# Minibinder design against mycobacterial MAS

The target was the multifunctional mycocerosic acid synthase (membrane-associated MAS) of Mycobacterium, possibly a single domain of it.

Target sequence: MILRRTIDADRSFIEYGLDSLGMLEMRTHVETETGIRLTPKVIATNNTARALAQYLADTLAEEQAAAPAAS

Starting minibinder: MSSKSAKKLSPKEILKIALDFLDSSIKKIDKDPSKETAKEIDKEFEKLLKKVDNEDNKKILKAIGAILAFIIFAAIANS

All structures and binding effects here were predicted by computation, not measured in experiments.

## Helix 3 and the end of helix 1

The first step put threonine in place of the binder's Lys62 and lysine in place of Ile67, and was predicted to destabilize the complex severely. No reliable binding geometry emerged. Lys62 had only grazed target Glu33, whereas Ile67 had nestled against target Phe13, Ala49, Leu52 and Ala53. A charge in that nonpolar site was the likelier cause, although the mutations were not separated.

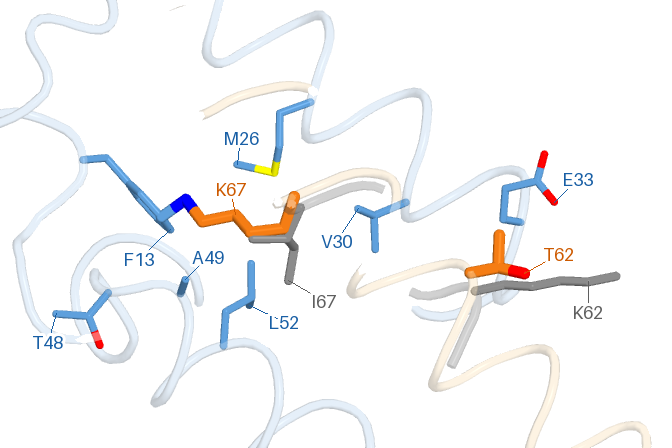
Lysine for Ile67 and threonine for Lys62 (old side chains gray, new ones orange) near target Phe13, Glu33, Ala49 and Leu52 (blue). Here and below, any dashes link polar atoms that lie close in one sampled model; the text goes by what most predictions agree on, which may be fewer bonds.

Leucine in place of Asp30, with proline in place of Ala63, was predicted to impair binding. The binder's placement again became uncertain. Leucine could not keep Asp30's salt bridge to target Arg5, and proline tends to disrupt a helix, so either mutation could have been responsible.

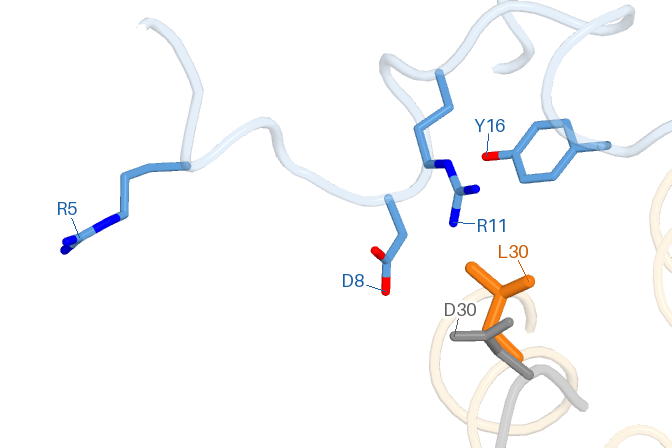
Leucine for Asp30, with target Arg5, Asp8, Arg11 and Tyr16.

Isoleucine in place of Ala66 was predicted to stabilize the complex. On helix 3, alanine had rested against target His29, while isoleucine also reached Val30 and Glu33. The larger nonpolar side chain probably covered surface that alanine had left open. This design became the parent, the best so far and the base for the next mutation.

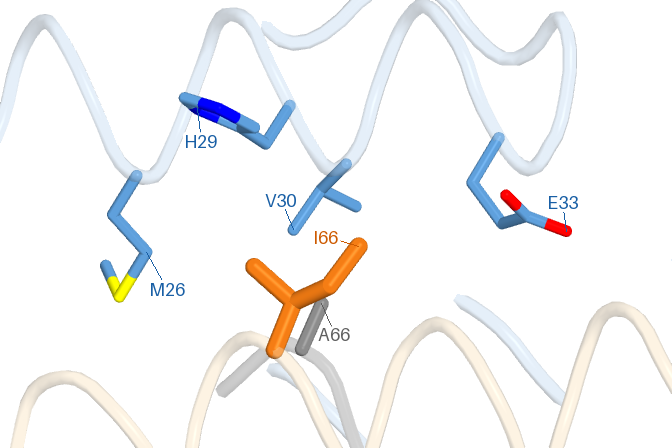
Isoleucine for Ala66, with target Met26, His29, Val30 and Glu33.

With leucine in place of Ala63, binding was predicted to be impaired. Leucine pressed against target Thr34 and Leu56, which alanine had only skimmed, but contacts shifted elsewhere. Binder Asp30 traded a salt bridge to target Arg11 for a hydrogen bond to the Ile7 backbone, and binder Ile26 moved from target Tyr16 to Ile7. The extra bulk may have nudged the whole binder.

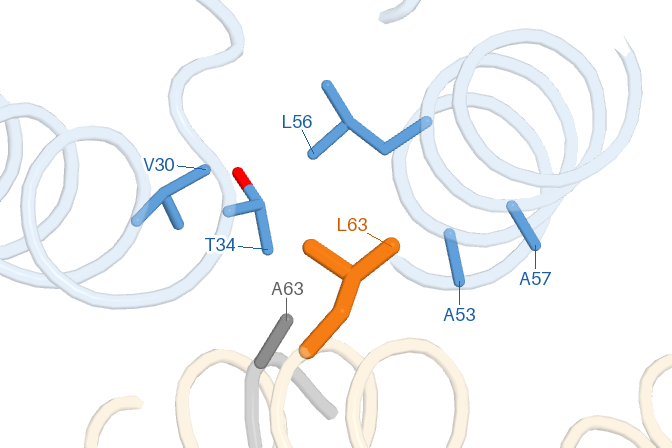
Leucine for Ala63, with target Val30, Thr34 and Leu56.

## The start of helix 1

Methionine in place of Ile14 was predicted to leave binding about the same, and the parent was kept. Neither side chain made lasting contact with the target. Binder Asp30 lost its salt bridge to target Arg11 here too, at no evident cost.

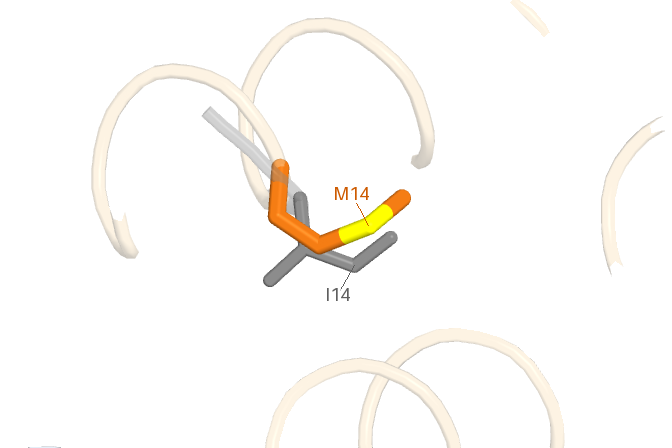
Methionine for Ile14, with no target residue near enough to draw.

Threonine in place of Pro11, together with leucine in place of Ile14, made no appreciable difference to predicted stability. Proline had brushed target Ala61 and threonine merely brushed Gln64, while position 14 stayed clear of the target. Neither mutation was retained.

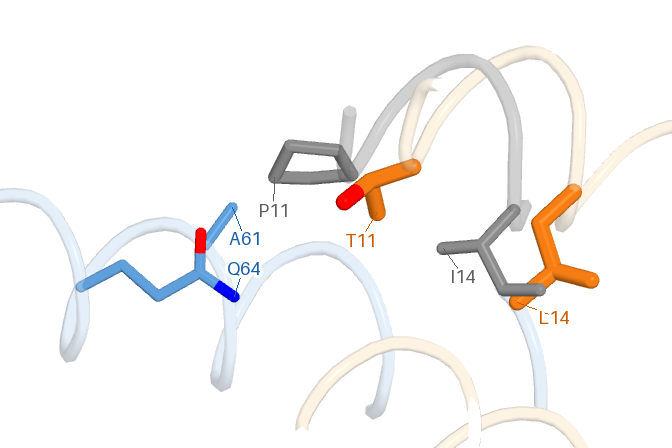
Threonine for Pro11 and leucine for Ile14, with target Ala61 and Gln64.

## The nonpolar faces of helices 1 and 3

Isoleucine in place of Phe70 was predicted to destabilize the complex. The ring on helix 3 had spanned target Leu18, Glu25 and Met26, and isoleucine no longer reached Glu25. Neighbouring binder Ile71 also lost target Phe13. A shorter, branched side chain seemed a poor substitute for a broad ring.

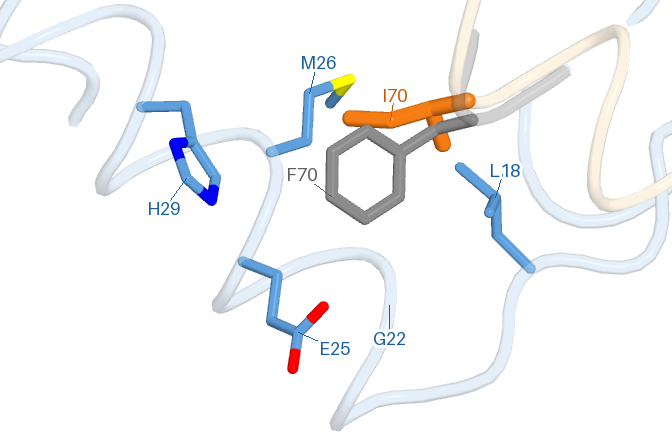
Isoleucine for Phe70, with target Leu18, Glu25, Met26 and His29.

The next step introduced isoleucine in place of Pro11 and leucine in place of Ile60, and was predicted to improve binding. Where proline had hardly met the target, Ile11 lay against its Ala57, Leu60 and Ala61. The binder's new Leu60 kept target Ala57 and Leu60 and added Leu56, while binder Leu15 gained target Ala53. Fuller nonpolar coverage of this target helix probably helped, though neither mutation could be credited alone. Both entered the parent.

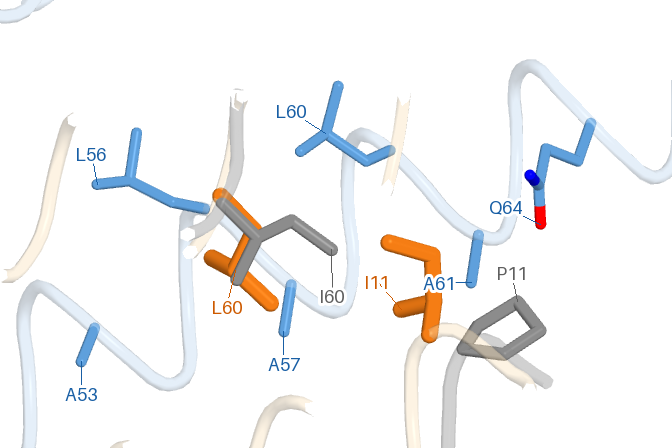
Leucine for Ile60 and isoleucine for Pro11, with target Leu56, Ala57, Leu60 and Ala61.

Leucine in place of Ile26, on helix 1, was predicted to stabilize the complex. It kept target Asp8 and Ala9 and exchanged Tyr16 for Ile7. Binder Asp30 now lay along target Thr6, hydrogen-bonded to the Ile7 backbone and no longer sat near the like charge of Asp8. Leucine's different branching may have let the helix settle better against this loop. The mutation was carried forward.

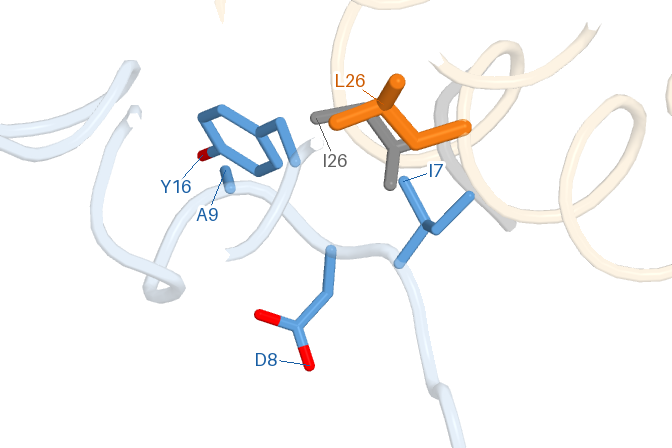
Leucine for Ile26, with target Ile7, Asp8, Ala9 and Tyr16.

Tryptophan in place of Ala74, late in helix 3, was predicted to impair binding. Despite its size, it touched only the target residues that alanine had, Gly17 and Leu18, and binder Phe70 lost its own contact with Leu18. The large ring may have crowded its neighbour.

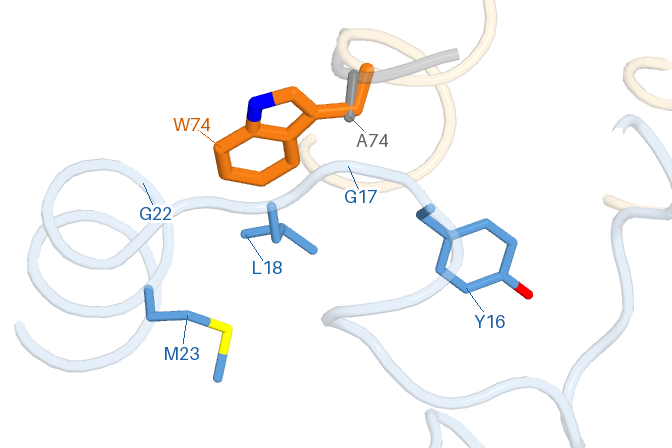
Tryptophan for Ala74, with target Tyr16, Gly17 and Leu18.

A large destabilization was predicted for valine in place of Ala63 combined with leucine in place of Phe70. Valine met target Val30 and Leu56, but binder Ile66 and Leu60, respectively, lost those same partners. Leu70 held only target Met26, giving up the ring's contacts with Leu18, Glu25 and His29. Crowding at 63 and underfilling at 70 could both have contributed.

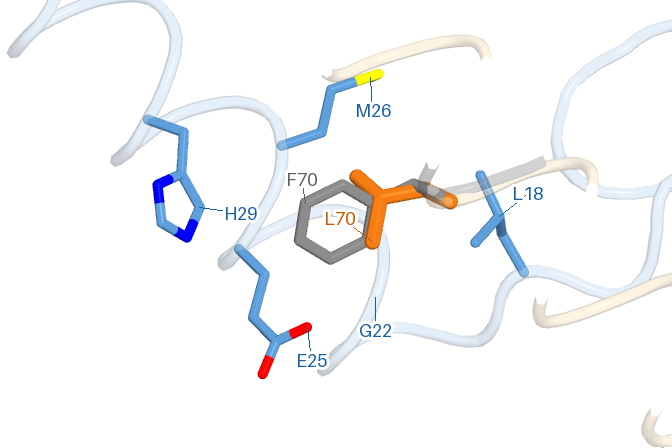
Leucine for Phe70, with target Leu18, Glu25, Met26 and His29.

Methionine in place of Leu22 was predicted to have little effect on binding. This helix 1 position kept target Ala49 and lost Ala9, which suggested some latitude in the shape of its nonpolar side chain. The parent kept leucine.

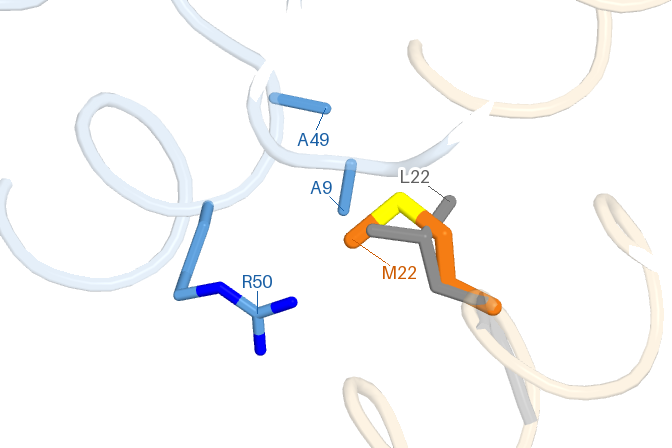
Methionine for Leu22, with target Ala9, Ala49 and Arg50.

## Along helix 3, from target Gln64 to Tyr16

With alanine in place of Asp56, predicted stability was essentially unchanged, and the parent stood. Aspartate had hydrogen-bonded to target Gln64, whereas alanine only grazed that residue and target Leu60. The bond was apparently worth little, as is common where water can compete at the edge of an interface.

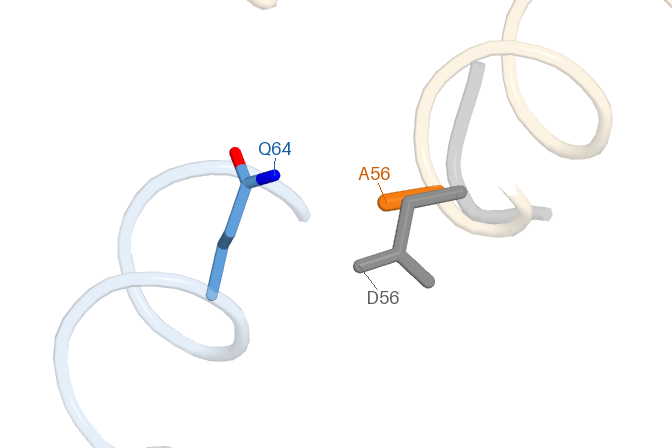
Alanine for Asp56, with target Gln64.

Glutamate in place of Asp56, paired with alanine in place of Leu60, was predicted to impair binding. Glutamate still touched target Gln64, without the hydrogen bond. Alanine gave up the leucine's packing against target Leu56 and Ala57 and scarcely reached target Leu60. Since the hydrogen bond had appeared dispensable, the lost nonpolar contact was the more plausible cause.

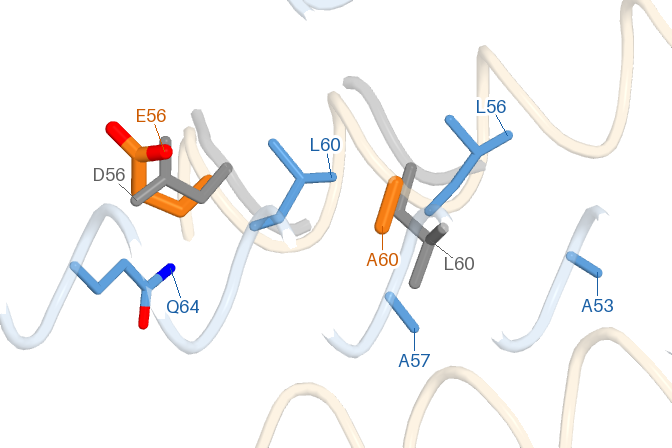
Alanine for Leu60 and glutamate for Asp56, with target Leu56, Ala57, Leu60 and Gln64.

Glutamate in place of Asp56, this time with tyrosine in place of Phe70, was predicted neither to improve nor to impair binding. Glutamate made only glancing contact with target Leu60 and Gln64. Tyrosine preserved the ring's packing on target Leu18, Glu25, Met26 and His29, and added a hydrogen bond to His29. The pair was not adopted.

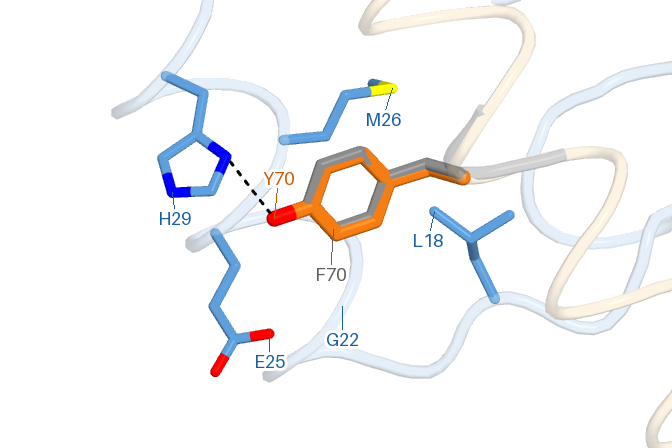
Tyrosine for Phe70, with target Leu18, Glu25, Met26 and His29.

Tyrosine in place of Ile71 and serine in place of Ala74 were together predicted to destabilize the complex. Tyr71 kept target Tyr16, added Phe13 and Ala49, and hydrogen-bonded to the Arg11 backbone. However, Ser74 lost alanine's contacts with target Gly17 and Leu18, binder Ile67 lost target Phe13, and binder Phe70 lost target Leu18. The new contacts seemed to come at the expense of established packing, though the fault could have lain with either mutation.

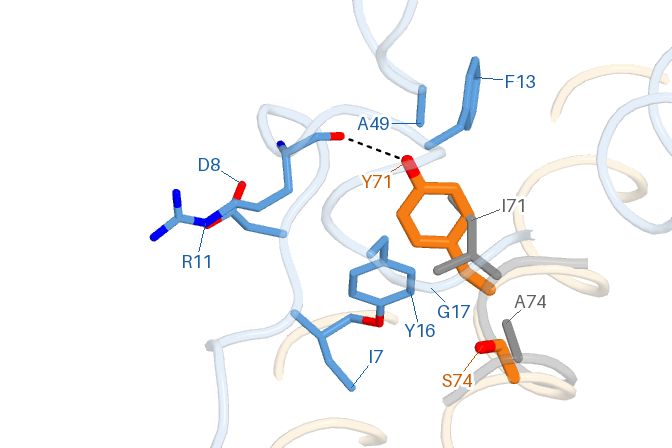
Tyrosine for Ile71 and serine for Ala74, with target Arg11, Phe13, Tyr16, Gly17 and Ala49.

On its own, tyrosine in place of Phe70 was predicted to leave the complex about as stable as the parent, which was retained. The ring stayed on target Leu18, Glu25 and Met26, this time without engaging His29. The aromatic ring thus appeared to matter more than the hydroxyl.

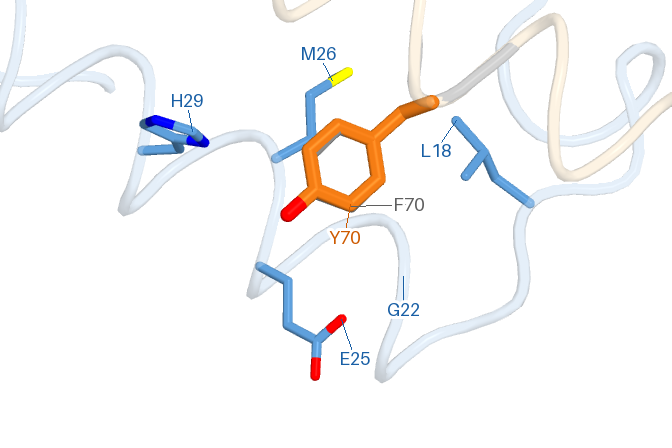
Tyrosine for Phe70, with target Leu18, Gly22, Glu25, Met26 and His29.

## The two ends of helix 1

Methionine in place of Ile11, with phenylalanine in place of Asp30, was predicted to impair binding. Met11 kept target Ala57 and Leu60 but lost Ala61 and Gln64. Phe30 turned to target Tyr16, abandoning Thr6 and the hydrogen bond to the Ile7 backbone. Binder Leu26 also lost target Ile7, and binder Asp23 lost a salt bridge to target Arg50. Both ends of the helix gave up contacts, so neither mutation could be singled out.

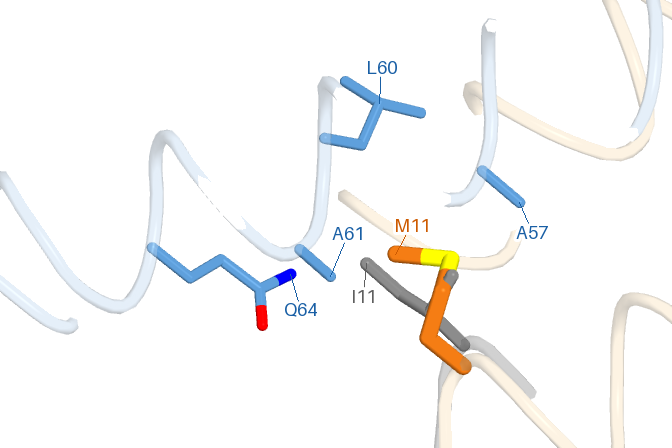
Methionine for Ile11, with target Ala57, Leu60, Ala61 and Gln64.

## What the target favors

The best design carried isoleucine in place of Pro11, leucine in place of Ile26, leucine in place of Ile60 and isoleucine in place of Ala66. It was predicted to bind far better than the starting design, with a confidently modelled interface.

Final minibinder: MSSKSAKKLSIKEILKIALDFLDSSLKKIDKDPSKETAKEIDKEFEKLLKKVDNEDNKKLLKAIGIILAFIIFAAIANS

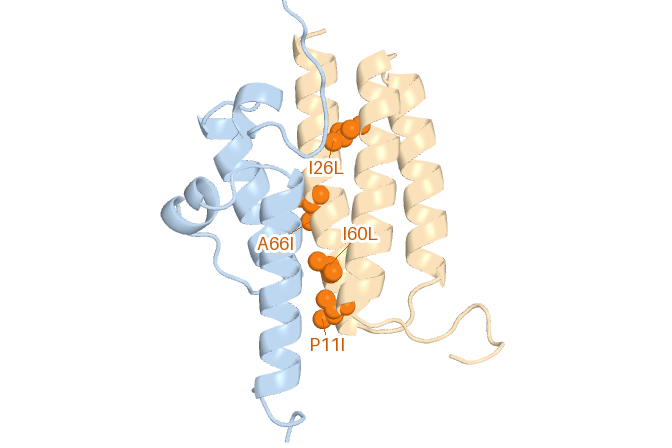
The final complex, with the target pale blue, the binder pale orange and side chains that differ from the start as orange spheres.

The predictions favored a largely nonpolar face built from binder helices 1 and 3. Its centre was Ile67, against target Phe13, Met26, Ala49 and Leu52. Medium-sized aliphatic residues suited binder positions 11 and 60, over target Ala57 and Leu60, and position 66, beside target His29 and Val30. Position 70 called for an aromatic ring across target Leu18, Glu25 and Met26. At the target's Thr6 to Ala9 loop, the preferred arrangement was binder Leu26 with Asp30 bonding to the backbone. Binder positions 14, 22 and 56 tolerated the substitutions tried.

The predictions argued against extra bulk at binder Ala63 or Ala74 and against an aliphatic residue at 70. On the less direct evidence of paired mutations, they also disfavored a charge at 67, a small residue at 60 and a nonpolar one at 30.